# Nanobody variants against a DUF433 domain-containing protein from Solibacteraceae

Target sequence: MSAEKRARLNEIVSADPQLMHGTPCFRGTRVPVHLLLDDLKSGATINEFLAGCPSVPRSFVEAYLELAQDLVAECVVS

Starting nanobody (numbered sequentially, as is the target): QVQLQESGGGLVQAGGSLRLSCAASGTTVSTVFTGWYRQAPGKEREFVATITDGGSTNYADSVKGRFTISRDNAKNTVYLQMNSLKPEDTAVYYCAVDESRGDEYRGDIVYWGQGTQVTVSS

Modelled complex:
Amino acid sequence: MSAEKRARLNEIVSADPQLMHGTPCFRGTRVPVHLLLDDLKSGATINEFLAGCPSVPRSFVEAYLELAQDLVAECVVS
Amino acid sequence: QVQLQESGGGLVQAGGSLRLSCAASGTTVSTVFTGWYRQAPGKEREFVATITDGGSTNYADSVKGRFTISRDNAKNTVYLQMNSLKPEDTAVYYCAVDESRGDEYRGDIVYWGQGTQVTVSS
């Protein structure tokens, strides 16, 4: 993973042992990042996720999904 | 039931300092996740500083080294000490608590204060 993508990830995701036992959360929140994907897999929209998780900025959700897309593309191309 | 009241904002020159206070009622600040957030006009609200119930702190990169979050459990109050203020720190500052306790998450139970204006002139 490039240093640019690592830096972007660190801006939007944190892992702190004192917070949800180290589960990665959207930075500045107690909301685990996997909850977004769980909701989407169950048919919820991004708007529905954000309504249930008001501490999470929309820009962080969009950045998380874009980073996931970019990382998958890197793996396939290389 | 949970009420948060911010105070300590105001107008300050660049390089100055302010201390924001967030007095809480209806919850106990030492048992919850608490944070300071800010929003400038036309921008999305951004994370500034957080403190866990265990006392672990986290800061946005833009404020690290200049701002310090702390709490006084006897007064049930959370503070944000802001030093070396810059014009880009100008925003409405909000405190918030997240009462989603334990390891299970059932959504995001967050209470917000009304906000206090901080204006940093050059």
């Amino acid at each position: 993973m490039s240093a640019e993508k690592r830096a972007r990830l660190n801006e939007i995701v944190s892992a702190d042992p004192q917070l949800m036992h180290g589960t990665p959360c959207f930075r500045g929140t107690r909301v685990p990042v996997h909850l977004l994907l769980d909701d989407l897999k169950s048919g919820a929209t991004i708007n529905e996720f954000l309504a249930g998780c008001p501490s999470v900025p929309r820009s962080f959700v969009e950045a998380y999904l874009e980073l996931a897309q970019d990382l998958v593309a890197e793996c396939v191309v290389s | 039931q949970v009420q948060l009241q911010e105070s300590g904002g105001g107008l300050v020159q660049a390089g100055g300092s302010l201390r924001l206070s967030c007095a809480a009622s209806g919850t106990t600040v030492s048992t919850v996740f608490t944070g300071w957030y800010r929003q400038a006009p036309g921008k999305e609200r951004e994370f500034v500083a957080t403190i866990t119930d265990g006392g672990s702190t986290n800061y946005a990169d833009s404020v690290k080294g200049r701002f310090t979050i702390s709490r006084d459990n006897a007064k049930n109050t959370v503070y944000l000490q802001m030093n070396s203020l810059k014009p880009e720190d100008t925003a409405v500052y909000y405190c918030a608590v997240d009462e989603s306790r334990g390891d299970e998450y059932r959504g995001d139970i967050v209470y917000w204060g009304q906000g206090t204006q901080v204006t940093v002139s050059s």

All structures and binding effects described here were predicted by computation, and none was measured.

## Round 1: F33I

F33I was predicted to weaken binding greatly. In the starting binder, F33 of CDR1 rested against target L19, G28, T29 and R30. Isoleucine gave no reliable binding pose, perhaps because a short, branched side chain could not cover this patch as the flat ring did. The starting design remained the current lead.

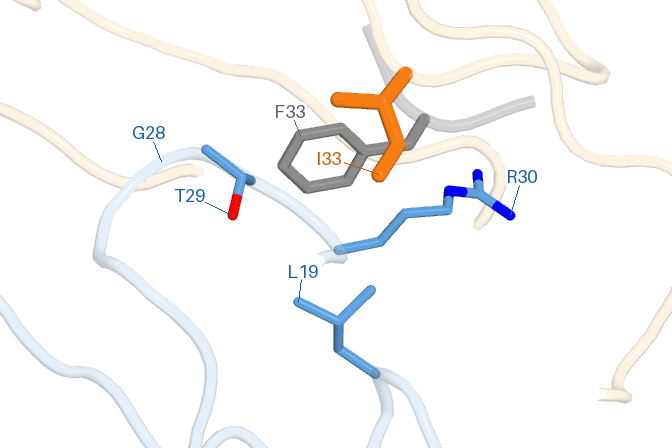
F33I beside target L19, G28, T29 and R30, with the old side chain gray, the new one orange and target residues blue. In every panel, a dashed line is a polar contact in that particular model; some don't hold up in repeat predictions, and the text doesn't count them.

## Round 2: S100N and I109L

In the S100N/I109L variant, predicted recognition of the target improved over the current lead. Within CDR3, N100 kept the serine's backbone hydrogen bond to target R30, and neither residue at 109 made lasting contact. Binder Y105 shifted from target P32 to C53, and binder G107 gained a backbone bond to target G52, suggesting that the loop had resettled. Both replacements were carried forward.

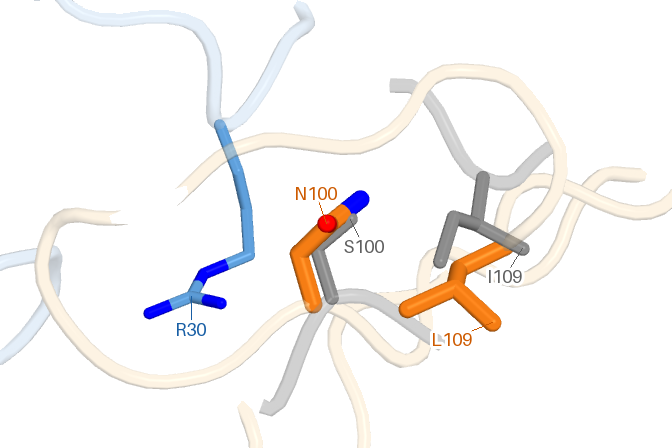
S100N and I109L, shown with target R30.

## Round 3: D98V and V110E

Of the current lead and the D98V/V110E variant, the better predicted binder was the variant. V98 lay against target R30, as the aspartate had. Whereas V110 had made no stable contact, E110 reached target P54 and S55, hydrogen-bonding to the serine's side chain and backbone. A carboxylate suits such donors, although neither replacement was tested alone. Both were retained.

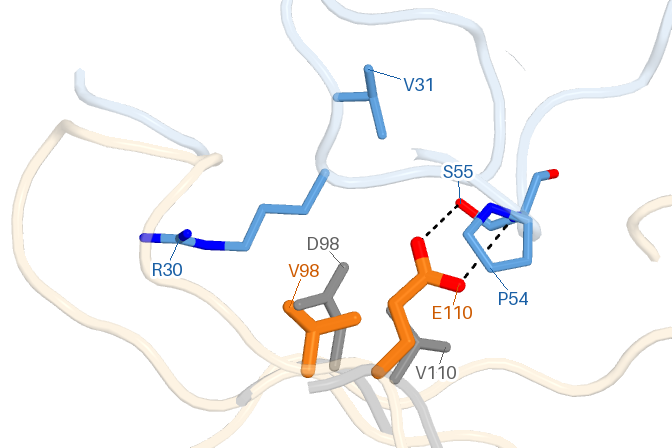
V110E and D98V, shown with target R30, V31, P54 and S55.

## Round 4: F33Q and E110L

Introduced together, F33Q and E110L severely compromised predicted affinity, leaving no dependable pose. Glutamine removed the ring that had covered target L19, T29 and R30, and leucine could not hydrogen-bond to target S55 through its side chain. Either loss might have been responsible, and the pair was discarded.

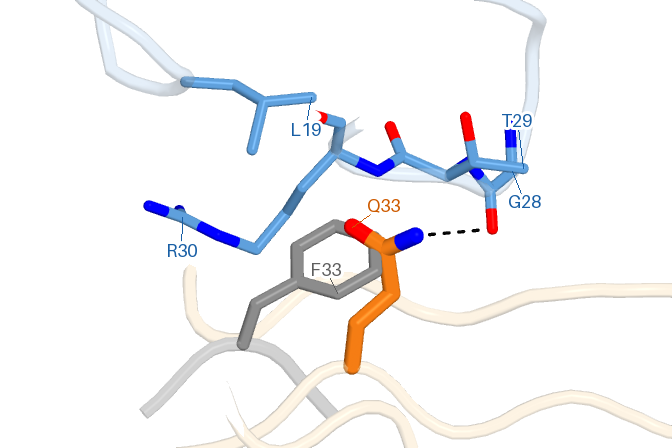
F33Q, shown with target L19, G28, T29 and R30.

## Round 5: V29L

Once V29L was introduced, the modelled interaction weakened sharply. Neither side chain at this CDR1 position touched the target consistently. A salt bridge between binder D108 and target R30 disappeared, but the contacts did not clearly explain so large a decline. V29 was kept.

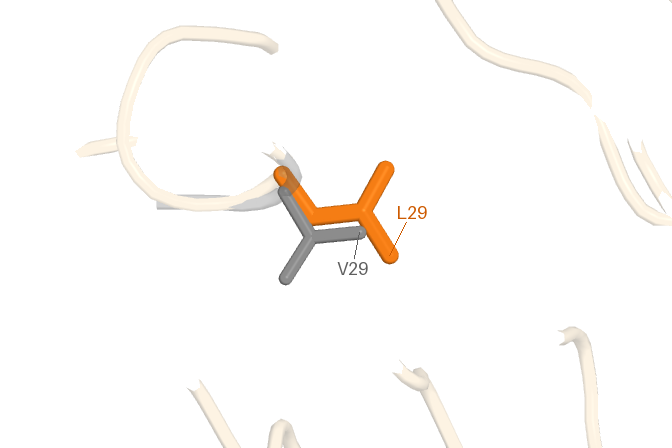
V29L, with the previous binder superimposed on the new pose and no target residue near enough to draw.

## Round 6: V29L and D108G

Following V29L and D108G, the complex was predicted to be about as stable as that of the current lead. L29 again made no regular contact, while G108 exchanged the salt bridge for a glancing touch on target R30. Binder E110 gained packing on target C53, and binder T52 and G55 lost hold of target Q18. Glycine apparently offset the cost of V29L, but the pair was not adopted.

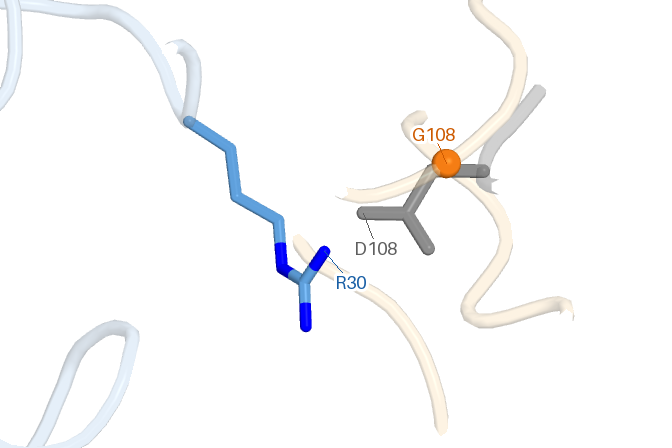
D108G, shown with target R30.

## Round 7: F33Y

F33Y was expected to weaken binding. Tyrosine preserved the packing on target L19, T29 and R30, added G28, and hydrogen-bonded to the backbone of G28 and T29. The extra contacts did not account for the decline; burying a hydroxyl may have cost more than its bonds returned. F33 stayed.

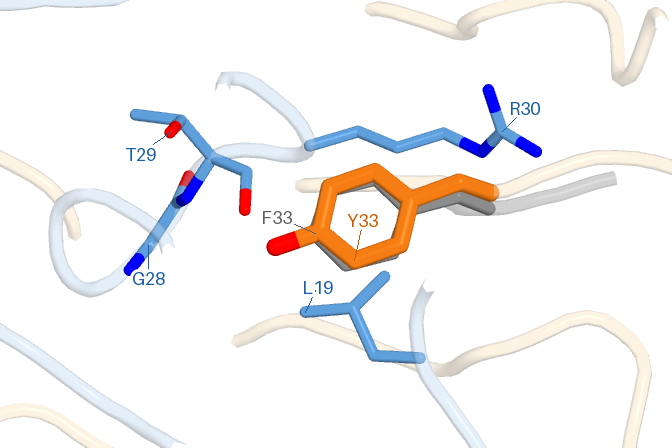
F33Y, shown with target L19, G28, T29 and R30.

## Round 8: E110Q

In the E110Q variant, computed recognition was far poorer than in the current lead, and no credible pose emerged. Glutamine has glutamate's length but no charge, suggesting that the carboxylate mattered for the hold on target S55. E110 was retained.

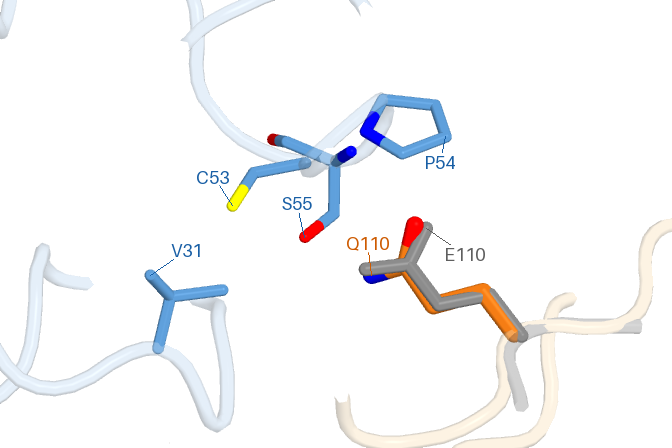
E110Q superimposed on the earlier pose, with target V31, C53, P54 and S55.

## Round 9: D108G

Between the current lead and the D108G variant, predictions favored the variant. As in round 6, the salt bridge to target R30 and the contacts of binder T52 and G55 with target Q18 were lost. However, binder Y37, E110 and W112 gained packing on target S55, C53 and P54, respectively. Glycine's flexibility may have let the binder settle against this loop. D108G was carried forward.

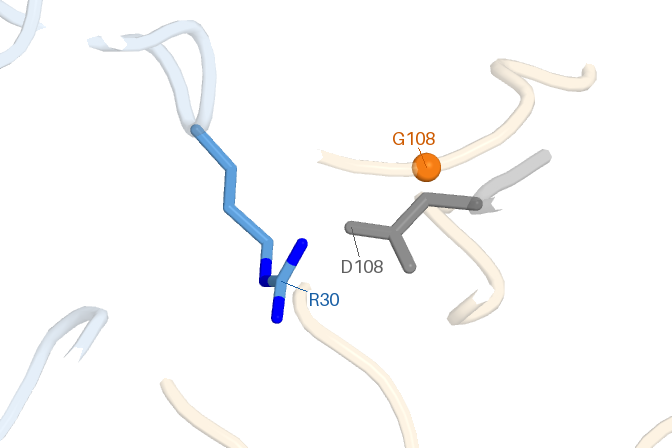
D108G, shown with target R30.

## Round 10: F33L and N100Y

F33L and N100Y together gave a much lower predicted affinity, without a well-defined pose. Leucine replaced the ring over target L19, T29 and R30, while bulky tyrosine replaced the amide that had bonded to R30. Their effects could not be separated, and neither was kept.

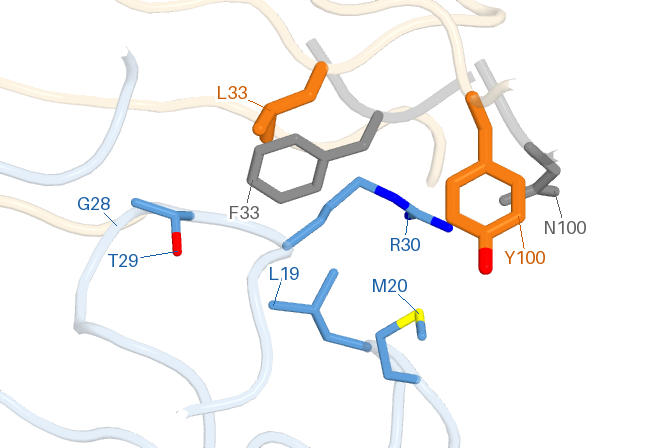
F33L and N100Y, shown with target L19, M20, G28, T29 and R30.

## Round 11: V32L

With V32L in place, the modelled interaction persisted essentially unaltered. Neither side chain at this CDR1 position engaged the target steadily. Binder T52 regained packing on target Q18, and binder R106 met target L35 and formed a salt bridge with D39, without evident benefit. The current lead stood.

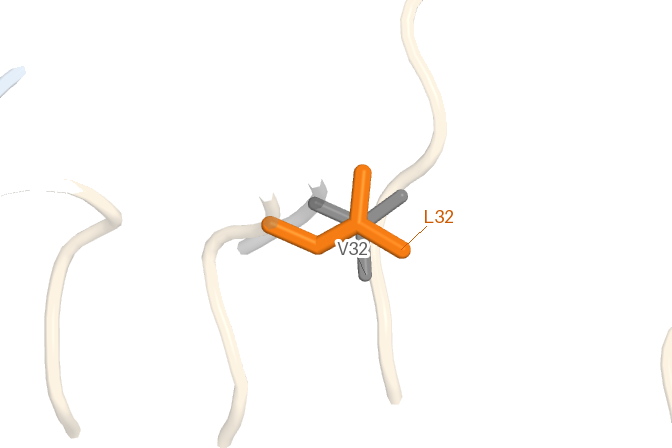
V32L, with no target residue near enough to draw.

## Round 12: T28D and E110A

Following T28D and E110A, the computed complex was far less stable, and its pose was uncertain. Binder T28 had made no persistent contact, whereas E110 had lain along target C53, P54 and S55. Truncating the glutamate was the likelier cause, although a contribution from T28D could not be excluded. Both were dropped.

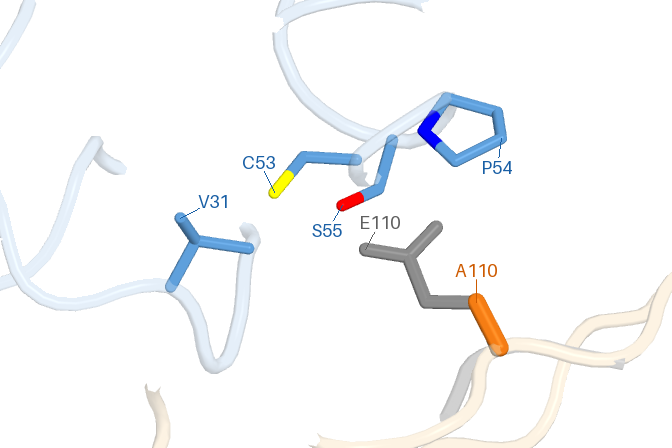
E110A superimposed on the earlier pose, with target V31, C53, P54 and S55.

## Round 13: E104Y

The prediction for E104Y was weaker binding. In CDR3, E104 had packed against and hydrogen-bonded to target H21, but tyrosine found no lasting partner. New packing of binder N100 on target R30 apparently did not compensate, and E104 was kept.

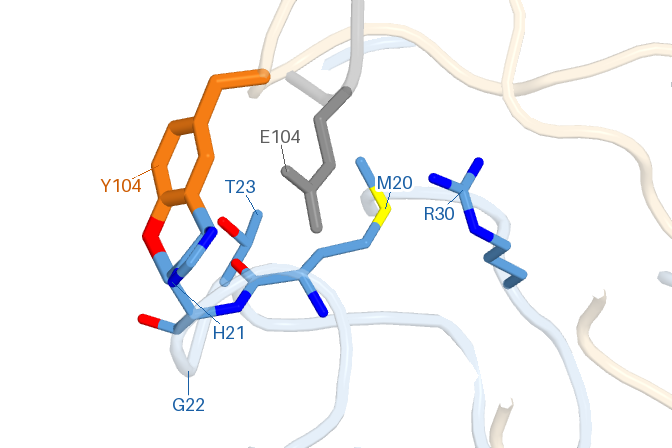
E104Y, shown with target M20, H21, G22, T23 and R30.

## Round 14: T50D and Y105V

In the T50D/Y105V variant, predicted recognition was much poorer, with no trustworthy pose. T50 of CDR2 had sat against target G28, where a charge might be hard to bury. Binder Y105 had made a backbone hydrogen bond to target H34 and packed against it, which the smaller valine might not manage. Neither replacement was isolated or retained.

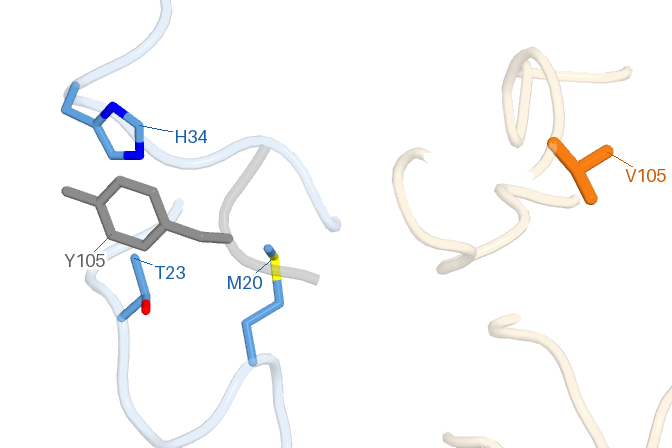
Y105V superimposed on the earlier pose, with target M20, T23 and H34.

## Round 15: F33L and E104Q

Of the current lead and the F33L/E104Q variant, the lead was by far the better predicted binder. The variant, which could not be placed reliably, lacked both the ring against target L19, T29 and R30 and the charge beside target H21. The result echoed round 10 without isolating F33L, and the pair was discarded.

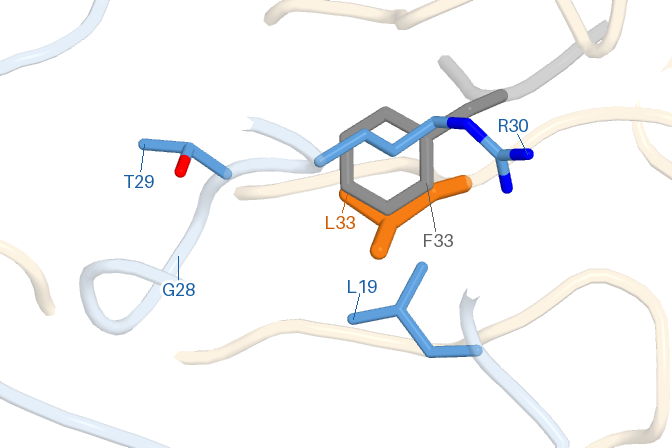
F33L, shown with target L19, G28, T29 and R30.

## Round 16: F33W and G107L

Introducing F33W and G107L greatly reduced the expected affinity and left the pose unresolved. Tryptophan may have been too large for the patch at target L19, T29 and R30. Leucine also added bulk where binder G107 had only grazed target R30 and P32. The current lead was unchanged.

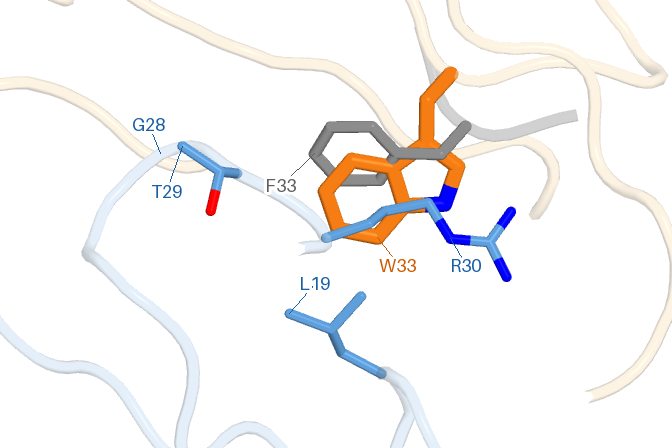
F33W, shown with target L19, G28, T29 and R30.

## Round 17: G107L and L109E

Once G107L and L109E were introduced, the modelled interaction strengthened. Unlike glycine, L107 nestled against target V31, L35, G52 and C53, a largely nonpolar surface suited to leucine. Position 109 still made no sustained contact, while binder E104 gained packing on target T23 and a backbone bond to H34. L107 offered the more direct explanation, though E109 may have helped, and its fit pointed to F33W as the liability in round 16. Both replacements were carried forward.

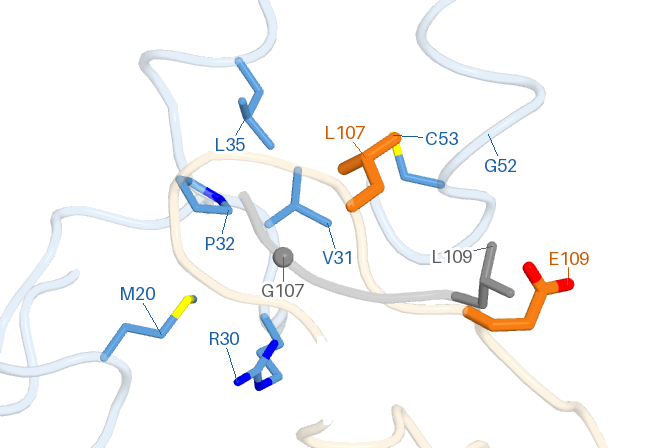
G107L and L109E, shown with target M20, R30, V31, P32, L35, G52 and C53.

## Round 18: F33Y and E110D

Following F33Y and E110D, the predicted complex was much less stable and had no convincing pose. Tyrosine had already been unfavorable alone. Aspartate kept the charge but may have been too short to reach target S55. Neither was adopted.

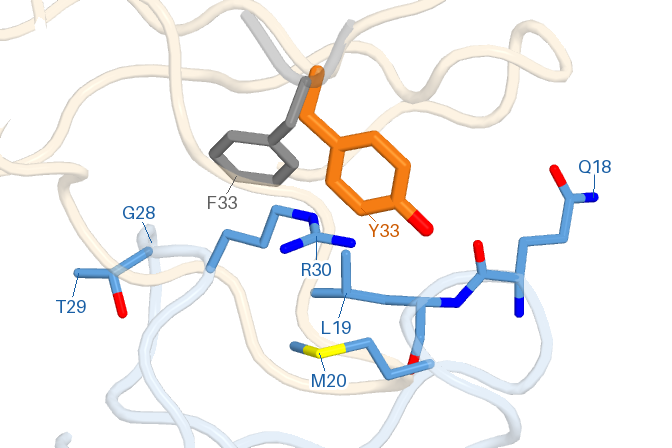
F33Y superimposed on the earlier pose, with target Q18, L19, M20, G28, T29 and R30.

## Final design and target preferences

The best design came from round 17 and carried D98V, S100N, G107L, D108G, I109E and V110E, all in CDR3. It had a confidently modelled interface and was predicted to bind far better than the starting nanobody.

Final sequence: QVQLQESGGGLVQAGGSLRLSCAASGTTVSTVFTGWYRQAPGKEREFVATITDGGSTNYADSVKGRFTISRDNAKNTVYLQMNSLKPEDTAVYYCAVVENRGDEYRLGEEYWGQGTQVTVSS

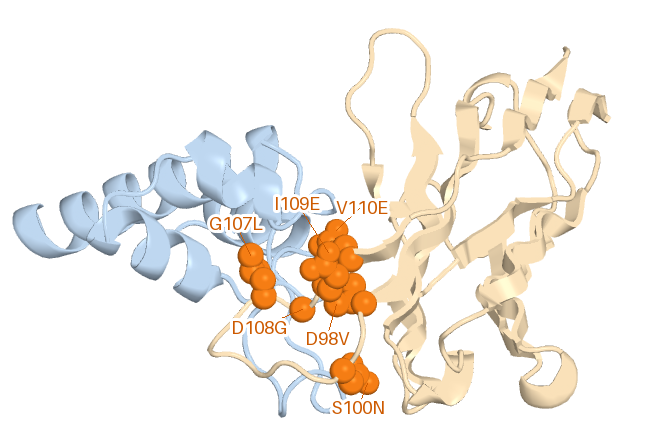
The final complex, with the target pale blue, the binder pale orange and side chains differing from the start as orange spheres.

The predictions favored phenylalanine at binder position 33, against target L19, T29 and R30, and glutamate at 110, along target C53 to S55. Every variant that replaced either residue fared worse. They also favored flexible glycine at 108, glutamate over tyrosine at 104, and a design with nonpolar leucine at 107 against target V31 and L35. Binder V98 and N100 supplied packing and a hydrogen bond to target R30.

Untested positions completed the modelled interface: binder E44 met target P57 to S59, binder Y37, F47, Y59 and D61 held target R27 and G28, binder T52 and S56 engaged target Q18, and binder W112 lay on target P54 and S55.

The predictions argued against V29L, against combining T50D with Y105V, and against treating an added hydrogen bond or salt bridge as an improvement in itself.